The target was the transcriptional regulatory protein RcsB.

Target sequence: MTRILLADDHQVVILGVRNVLEGAARYQVVGEATNATDLICKARELAPDIIITDYNMPSEDGYGDGLALVQYLRRHFPKVRILIHTMITSPVIVASLYEEGVSGVLFKSRDLAEILTALGTLEKNQVYRSGQQTALSAYPREAQDAAARIARLSPKELEVLRHFLSGTSVGDIARIMNRSVKTVSTHKIAAMRKLDVETDHELVMFGVNHDVFK

Starting minibinder sequence: GYDDLSPDEKAEQKLDDEVDELDFELEFDIPVFKLKVRRNAKSPDAAMFRRRLAELQGKLAAIQAMEDLAAAKKAFERLMALVEAYRAGIQ

Here is the predicted structure of the unmutated complex.
Amino acid sequence: MTRILLADDHQVVILGVRNVLEGAARYQVVGEATNATDLICKARELAPDIIITDYNMPSEDGYGDGLALVQYLRRHFPKVRILIHTMITSPVIVASLYEEGVSGVLFKSRDLAEILTALGTLEKNQVYRSGQQTALSAYPREAQDAAARIARLSPKELEVLRHFLSGTSVGDIARIMNRSVKTVSTHKIAAMRKLDVETDHELVMFGVNHDVFK
Amino acid sequence: GYDDLSPDEKAEQKLDDEVDELDFELEFDIPVFKLKVRRNAKSPDAAMFRRRLAELQGKLAAIQAMEDLAAAKKAFERLMALVEAYRAGIQ
């Protein structure tokens, strides 16, 4: 009996996924979470085999929980297989998720029954890639190259970049993160170096061209 | 770039990176401690979680205020050990 923890901030999605899983005798939904905090808490308490989670769940703190949450889960629950169930369409973000070691990305625009196909792939110790992911992988090599560069960012560099590309000033980022302006600027410069961009304009164009960190 | 930094600038950057890694970890762990307090408001575990949370936040703030890099690194290593001990006990 494979033990599955579901996470999504929309109860209707949780119900739909549960109904699909409970139609198959091999899977047991051991818990549900509607935010990243509850997900982490239940992952420790329940020790699931698989987490099926949304990419973005709202946070009272104003932080995104996408790539940072995946990094945390991979670091602290390395034996748990992760399936991302998302509305995200950015090829760079999808590629970044695989670089972080998720076991599959499922798109909410597709039939929920695809979850069972993905779980069957995971039972074979394989990474699931849907037909939509195949179409995304046909996108320019630039998206794959960008994802590889993003994978070199530290968690705090990624956080600074996300805020900056959302239009937040370095001064305001420093206040949000409770760090000095010097520290935030240093992280931004380190991130720019790892992304192989030299100017703020190039950094902004990186975000626009790859539809990332919005 | 990092390669252009003086030895003192490299040491400061490395310490800042280490503090940032701990702050990243606490960014997820602190809300979990707060959730445990809320779930267990009527038990003695709630007081324990509040005490541990206040201790971690206070020690991290102290490290961030330190000017002596050697002292800050030593305090950071002790705080990392404390975080790991508390993380094991938050189940």

Binding was never measured; all structures and outcomes described here were computed predictions.

If E21M were made in the starting design, binding would probably be severely compromised. Glu21, on helix 1 of the binder, had formed a salt bridge with target Arg75 and rested against target Pro155. The mutant could not be placed reliably, plausibly because neutral methionine cannot pair with arginine. The start remained the incumbent, the best design so far and the parent of the next mutant.

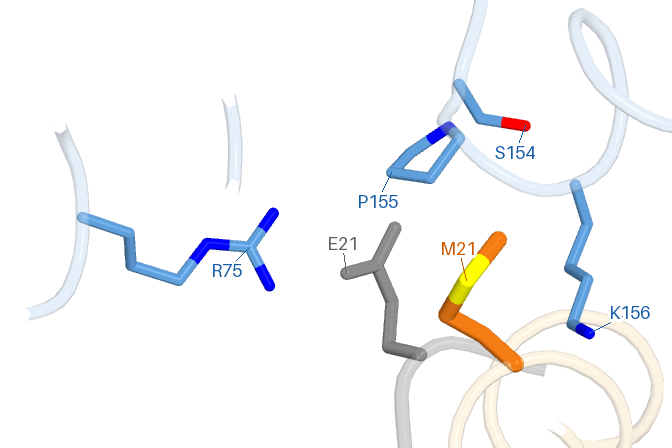
E21M is overlaid on the earlier pose near target Arg75 and Pro155, with the old side chain gray, the new one orange and target residues blue. In every panel, a dashed line is a polar contact in that particular model; the discussion ignores those that don't recur across predictions.

In the E25T/R39F mutant, the binder's predicted hold was far weaker. On helix 1, Glu25 had engaged target Tyr72, Arg75 and His76, while Arg39 had paired with target Asp38 and Glu45. No dependable complex emerged. Lost charge pairing was a likely cause, but neither mutation could be blamed alone.

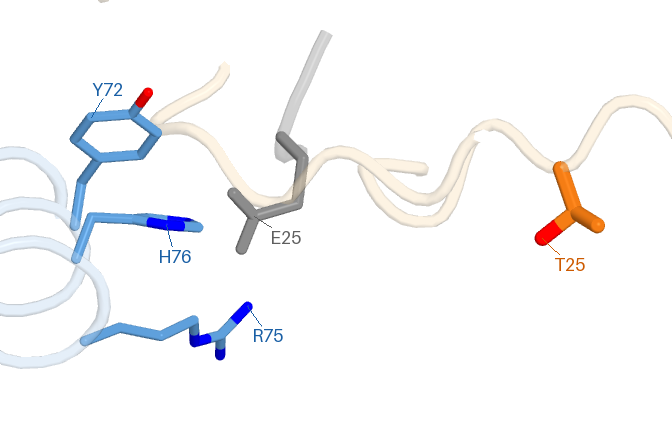
E25T is overlaid on the earlier pose beside target Tyr72, Arg75 and His76.

For V19D, modelled binding deteriorated relative to the incumbent. Val19, on helix 1, had made no steady contact with the target, and the mutant's placement was uncertain, so the contacts did not explain the decline.

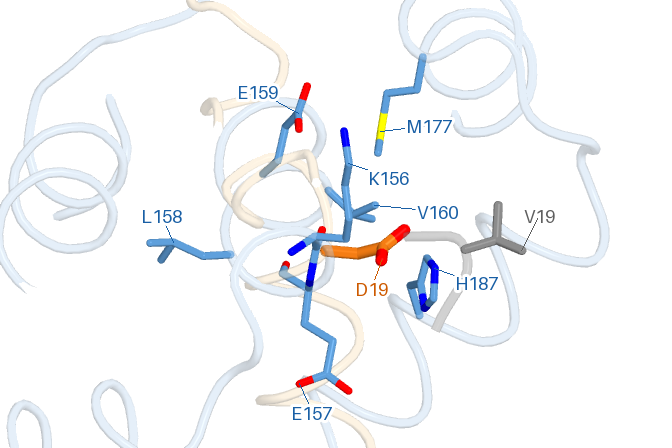
V19D is overlaid on the earlier pose with target Lys156, Glu157 and Glu159.

In brief, the prediction for R87F was far better. Arg87, on binder helix 3, had lain against target Arg44 and His76, bringing two positive charges together. Phenylalanine only grazed Arg44, suggesting that relief of repulsion mattered more than new packing. Binder Tyr2, Leu5 and Gln13 also gained contacts with target Lys194, Arg193 and Glu157, respectively. This mutant became the incumbent.

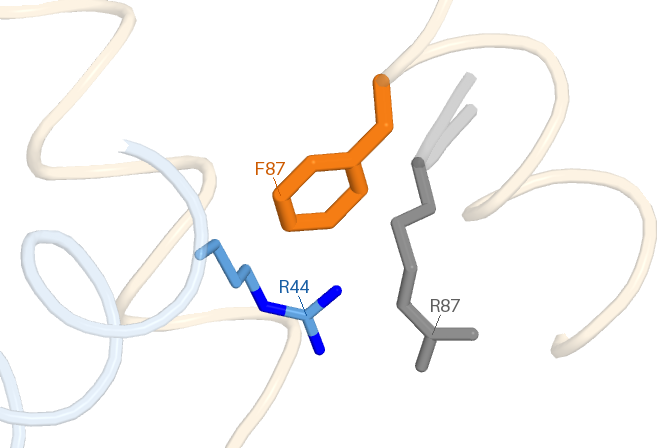
R87F is shown beside target Arg44, with the old binder overlaid on the new pose.

If A65E were added, binding would probably be about the same. Ala65, on binder helix 2, had only brushed target Asn178, and glutamate found no steady partner, as might be expected at a peripheral position. The mutation was not kept.

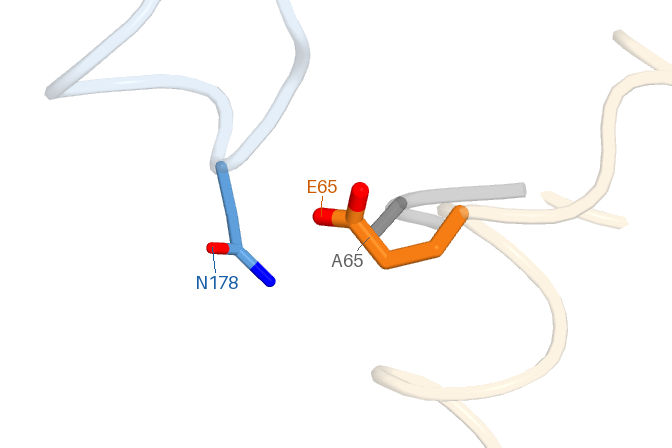
A65E is shown near target Asn178.

In the D17K/D20N mutant, the computed hold was much weaker. On helix 1, Asp17 had formed a salt bridge with target Lys194, which lysine could not reproduce. Binder Asn20 retained the contacts of Asp20 with target Ser154 and Lys156 but lost those with His187. Both aspartates had sat near target Glu157, yet any relief of repulsion was apparently outweighed. The two effects were not separated.

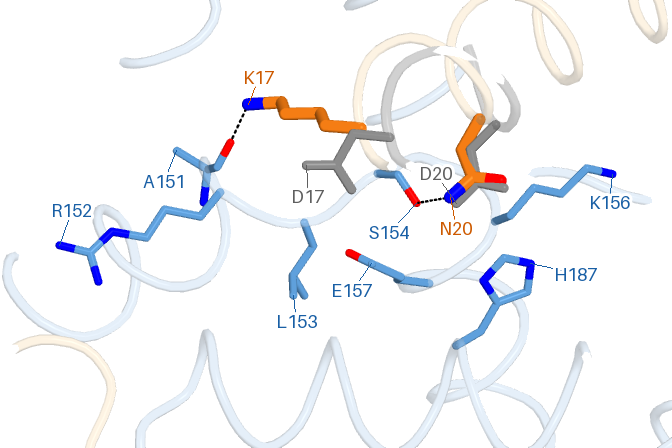
D17K/D20N is shown with target Ser154, Lys156, Glu157 and His187.

With D29G, predicted binding deteriorated sharply against the incumbent. Binder Asp29 had made a salt bridge to target Arg44 and a hydrogen bond to target Tyr72, and the mutant had no reliable pose. Glycine offers neither interaction, and its flexibility may also have destabilized helix 1.

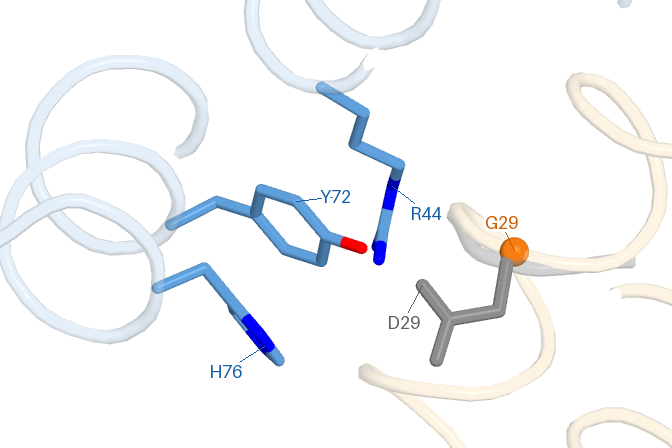
D29G is shown with target Arg44, Tyr72 and His76.

In a word, the prediction for D23R was worse. Asp23, on helix 1, had paired with target Lys156 and Arg179. Arginine gave up both salt bridges and put a positive charge near Arg179, presumably turning attraction into repulsion.

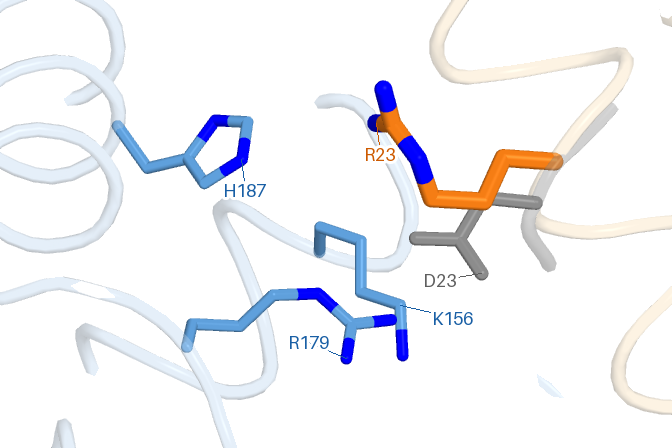
D23R is shown with target Lys156 and Arg179.

If V32F were introduced, binding would probably be badly compromised. Val32, on helix 1, had nestled against target Ile40 and Cys41, whereas phenylalanine met Cys41 and Arg44. The salt bridge from binder Lys36 to target Glu45 also disappeared. The ring seemed too large for the space beside Ile40.

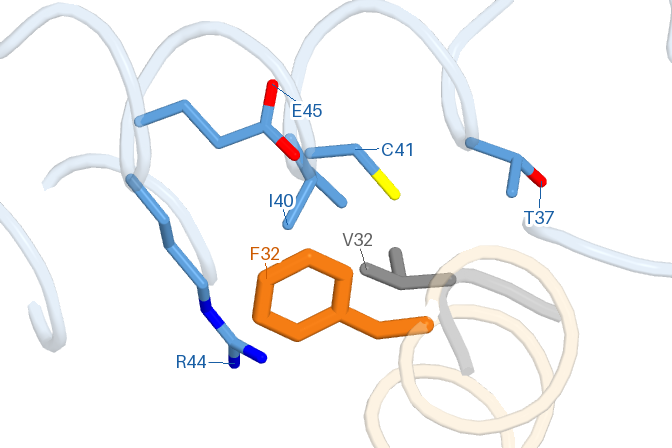
V32F is shown with target Ile40, Cys41 and Arg44.

In the R39F/A61L mutant, the expected hold was far weaker. Binder Arg39 had bridged target Asp38 and Glu45, and Ala61, on helix 2, had shared a backbone hydrogen bond with target Asn178. The mutant could not be positioned with confidence. This second setback involving R39F suggested that the acidic patch needed a positive partner, although that mutation was never tested alone.

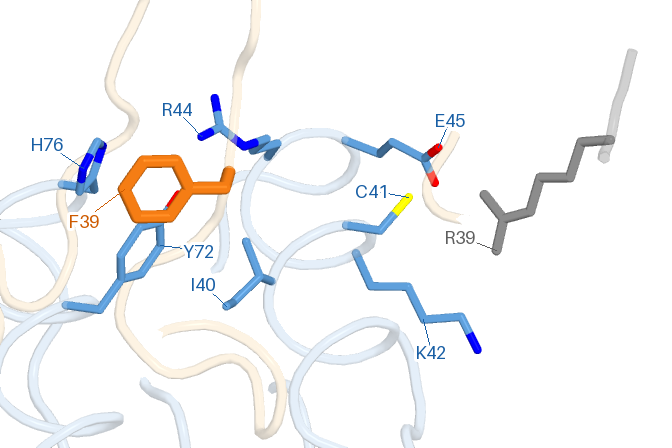
R39F is overlaid on the earlier pose near target Cys41, Lys42 and Glu45.

For D23K, computed binding fell far below that of the incumbent. Lysine lost the salt bridges from binder Asp23 to target Lys156 and Arg179, and merely skimmed target Met177 and Arg179. Binder Asp16 and Asp17 took up the vacated partners, while contacts near the binder's N terminus were lost. As with D23R, a positive side chain appeared ill suited to this basic patch.

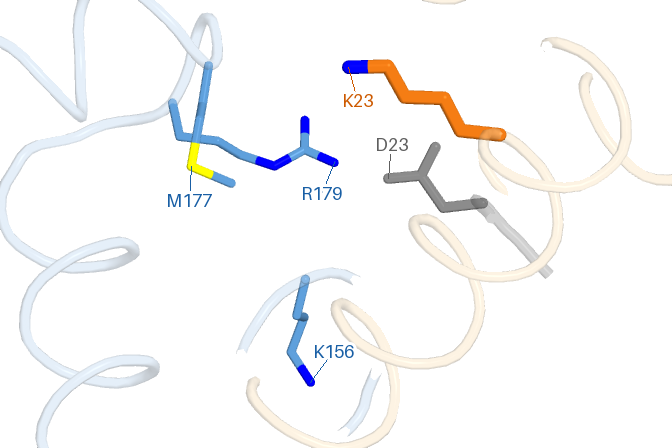
D23K is shown with target Lys156, Met177 and Arg179.

The one-word summary of the prediction for D17A/Q64N was worse. Alanine removed the salt bridge between binder Asp17 and target Lys194, while Asn64, on helix 2, settled against target Arg179, which glutamine had scarcely reached. Binder Tyr2, Leu5 and Gln13 also lost contacts. Asp17 may have helped anchor that end of the binder, but its contribution was not isolated.

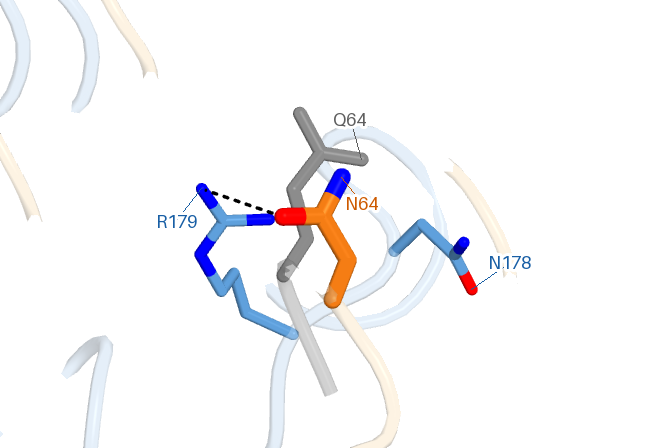
Q64N is shown with target Asn178 and Arg179.

If D16Q/F28V were made, binding would probably be improved. On helix 1, Gln16 removed a negative charge near target Glu157 and lightly touched target His187. Binder Val28 kept the contacts of Phe28 with target Ile40 and Tyr72, but exchanged Ala68 and Leu69 for Tyr63. Reduced repulsion, a better fit or both could have been responsible. The pair joined R87F in the new incumbent.

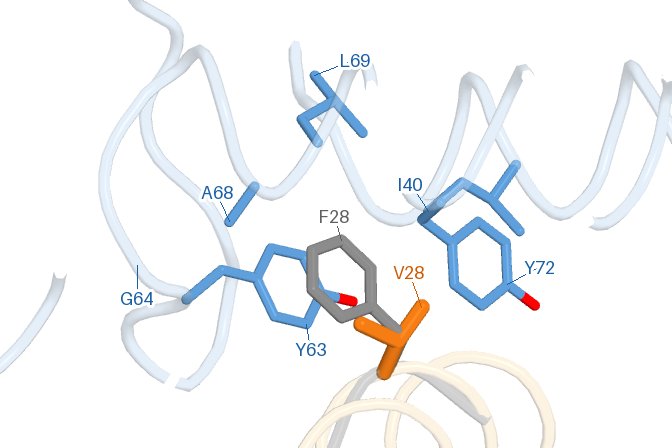
F28V is shown among target Ile40, Tyr63, Ala68, Leu69 and Tyr72.

In the V28L mutant, the predicted hold was essentially unchanged. Leucine lay against target Ile40, Tyr63 and Tyr72 just as valine had, suggesting that this hydrophobic site accepted either aliphatic side chain. The incumbent retained valine.

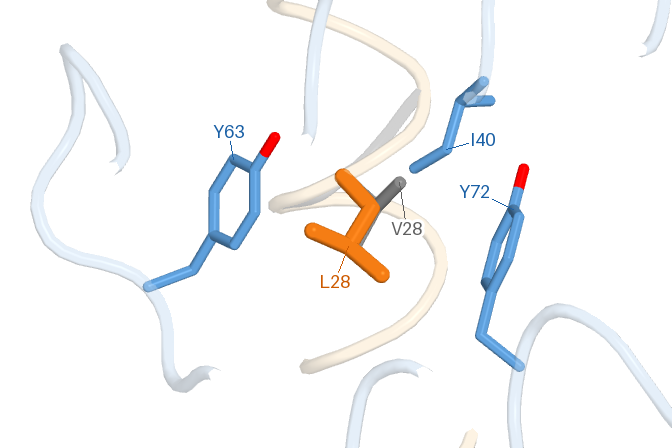
V28L is shown with target Ile40, Tyr63 and Tyr72.

With Y2S/D29R, modelled binding deteriorated greatly. Tyr2, in the binder's N-terminal loop, had rested on target Arg193 and Lys194, while binder Asp29 had bonded to target Arg44 and Tyr72. No trustworthy arrangement was found for the mutant. Serine offers little packing surface and arginine may have repelled Arg44, so either mutation could have contributed.

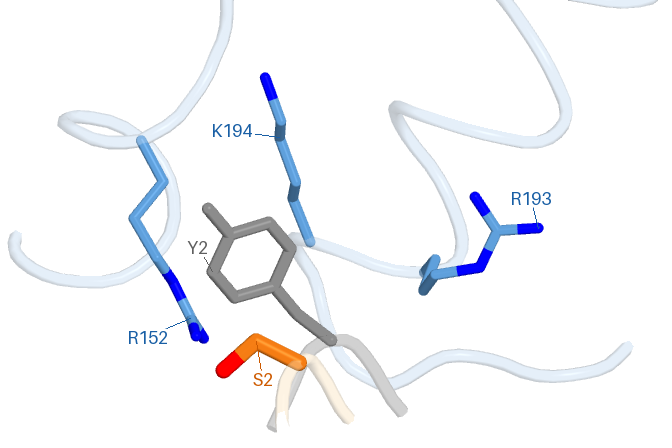
Y2S is overlaid on the earlier pose near target Arg152, Arg193 and Lys194.

Put in a word, the prediction for E25D was better. On helix 1, aspartate preserved glutamate's salt bridge to target Arg75, hydrogen bond to His76 and packing against Tyr72 and His76. The shorter side chain may have been easier to hold in place, but the contacts did not explain the gain, and binder Asp29 even lost its salt bridge to target Arg44. The mutation was carried into the incumbent.

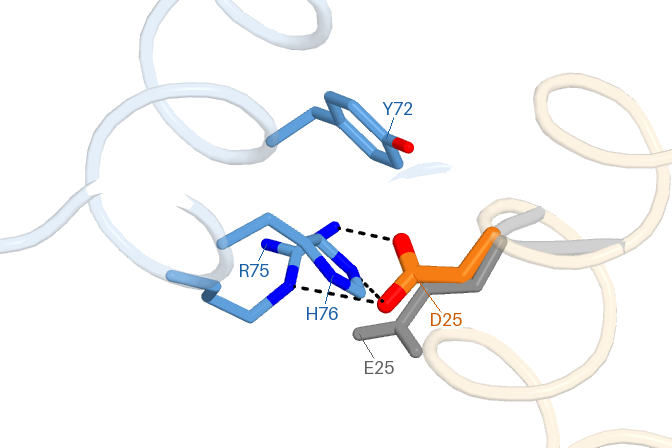
E25D is shown with target Tyr72, Arg75 and His76.

If V32Y were added, binding would probably be compromised. Like phenylalanine, tyrosine kept valine's contact with target Cys41 but traded Ile40 for Arg44. Salt bridges elsewhere were both gained and lost. The shared behavior of the two aromatic residues pointed to excess bulk at this position.

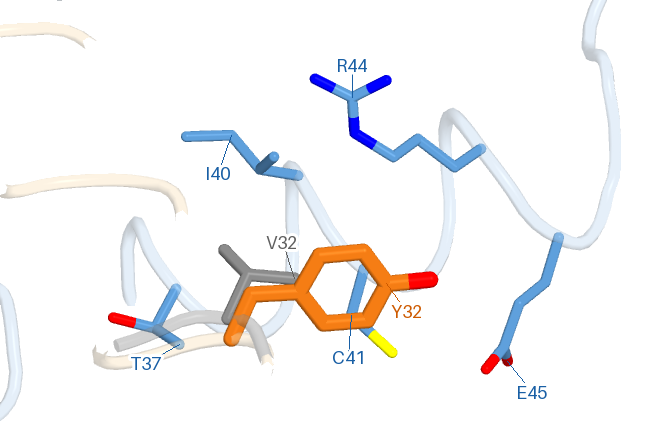
V32Y is shown with target Ile40, Cys41 and Arg44.

In the D25F mutant, the computed hold was far weaker. Binder Asp25 had bonded to target Arg75 and His76 while leaning on Tyr72, and its replacement left no credible pose. Phenylalanine could supply neither polar bond, which, together with E25D and E25T/R39F, suggested that the site favored a carboxylate.

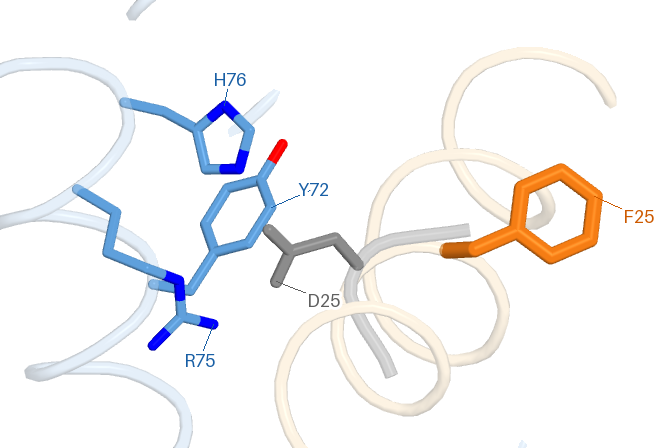
D25F is overlaid on the earlier pose beside target Tyr72, Arg75 and His76.

The best design overall carried D16Q/E25D/F28V/R87F. It was predicted to bind far better than the start, and its interface was modelled with confidence.

Final sequence: GYDDLSPDEKAEQKLQDEVDELDFDLEVDIPVFKLKVRRNAKSPDAAMFRRRLAELQGKLAAIQAMEDLAAAKKAFERLMALVEAYFAGIQ

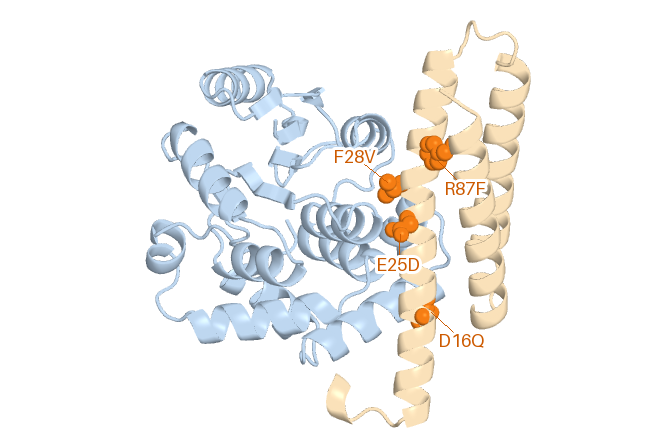
The final complex is shown with the target pale blue, the binder pale orange and the side chains that differ from the start as orange spheres.

The predictions favored an interface carried by binder helix 1, with charges matched to each patch of RcsB. Acids were preferred at binder positions 21 and 25, facing target Arg75, with aspartate the better choice at 25, and at position 23, facing target Lys156 and Arg179. Binder Asp29 was favored beside target Tyr72. Support for binder Tyr2, Asp17, Asp20 and Arg39, the last opposite target Asp38 and Glu45, came from contacts and double mutants only.

The hydrophobic center was best served by valine or leucine at binder position 28 and compact valine at 32, both against target Ile40; binder Phe24 and Leu35 packed nearby but were never varied. Neutral residues were favored at position 87, near target Arg44, and possibly at 16, near target Glu157. The predictions argued against positive charge at 23, aromatic bulk at 32 and removal of the carboxylates at 21, 25 or 29.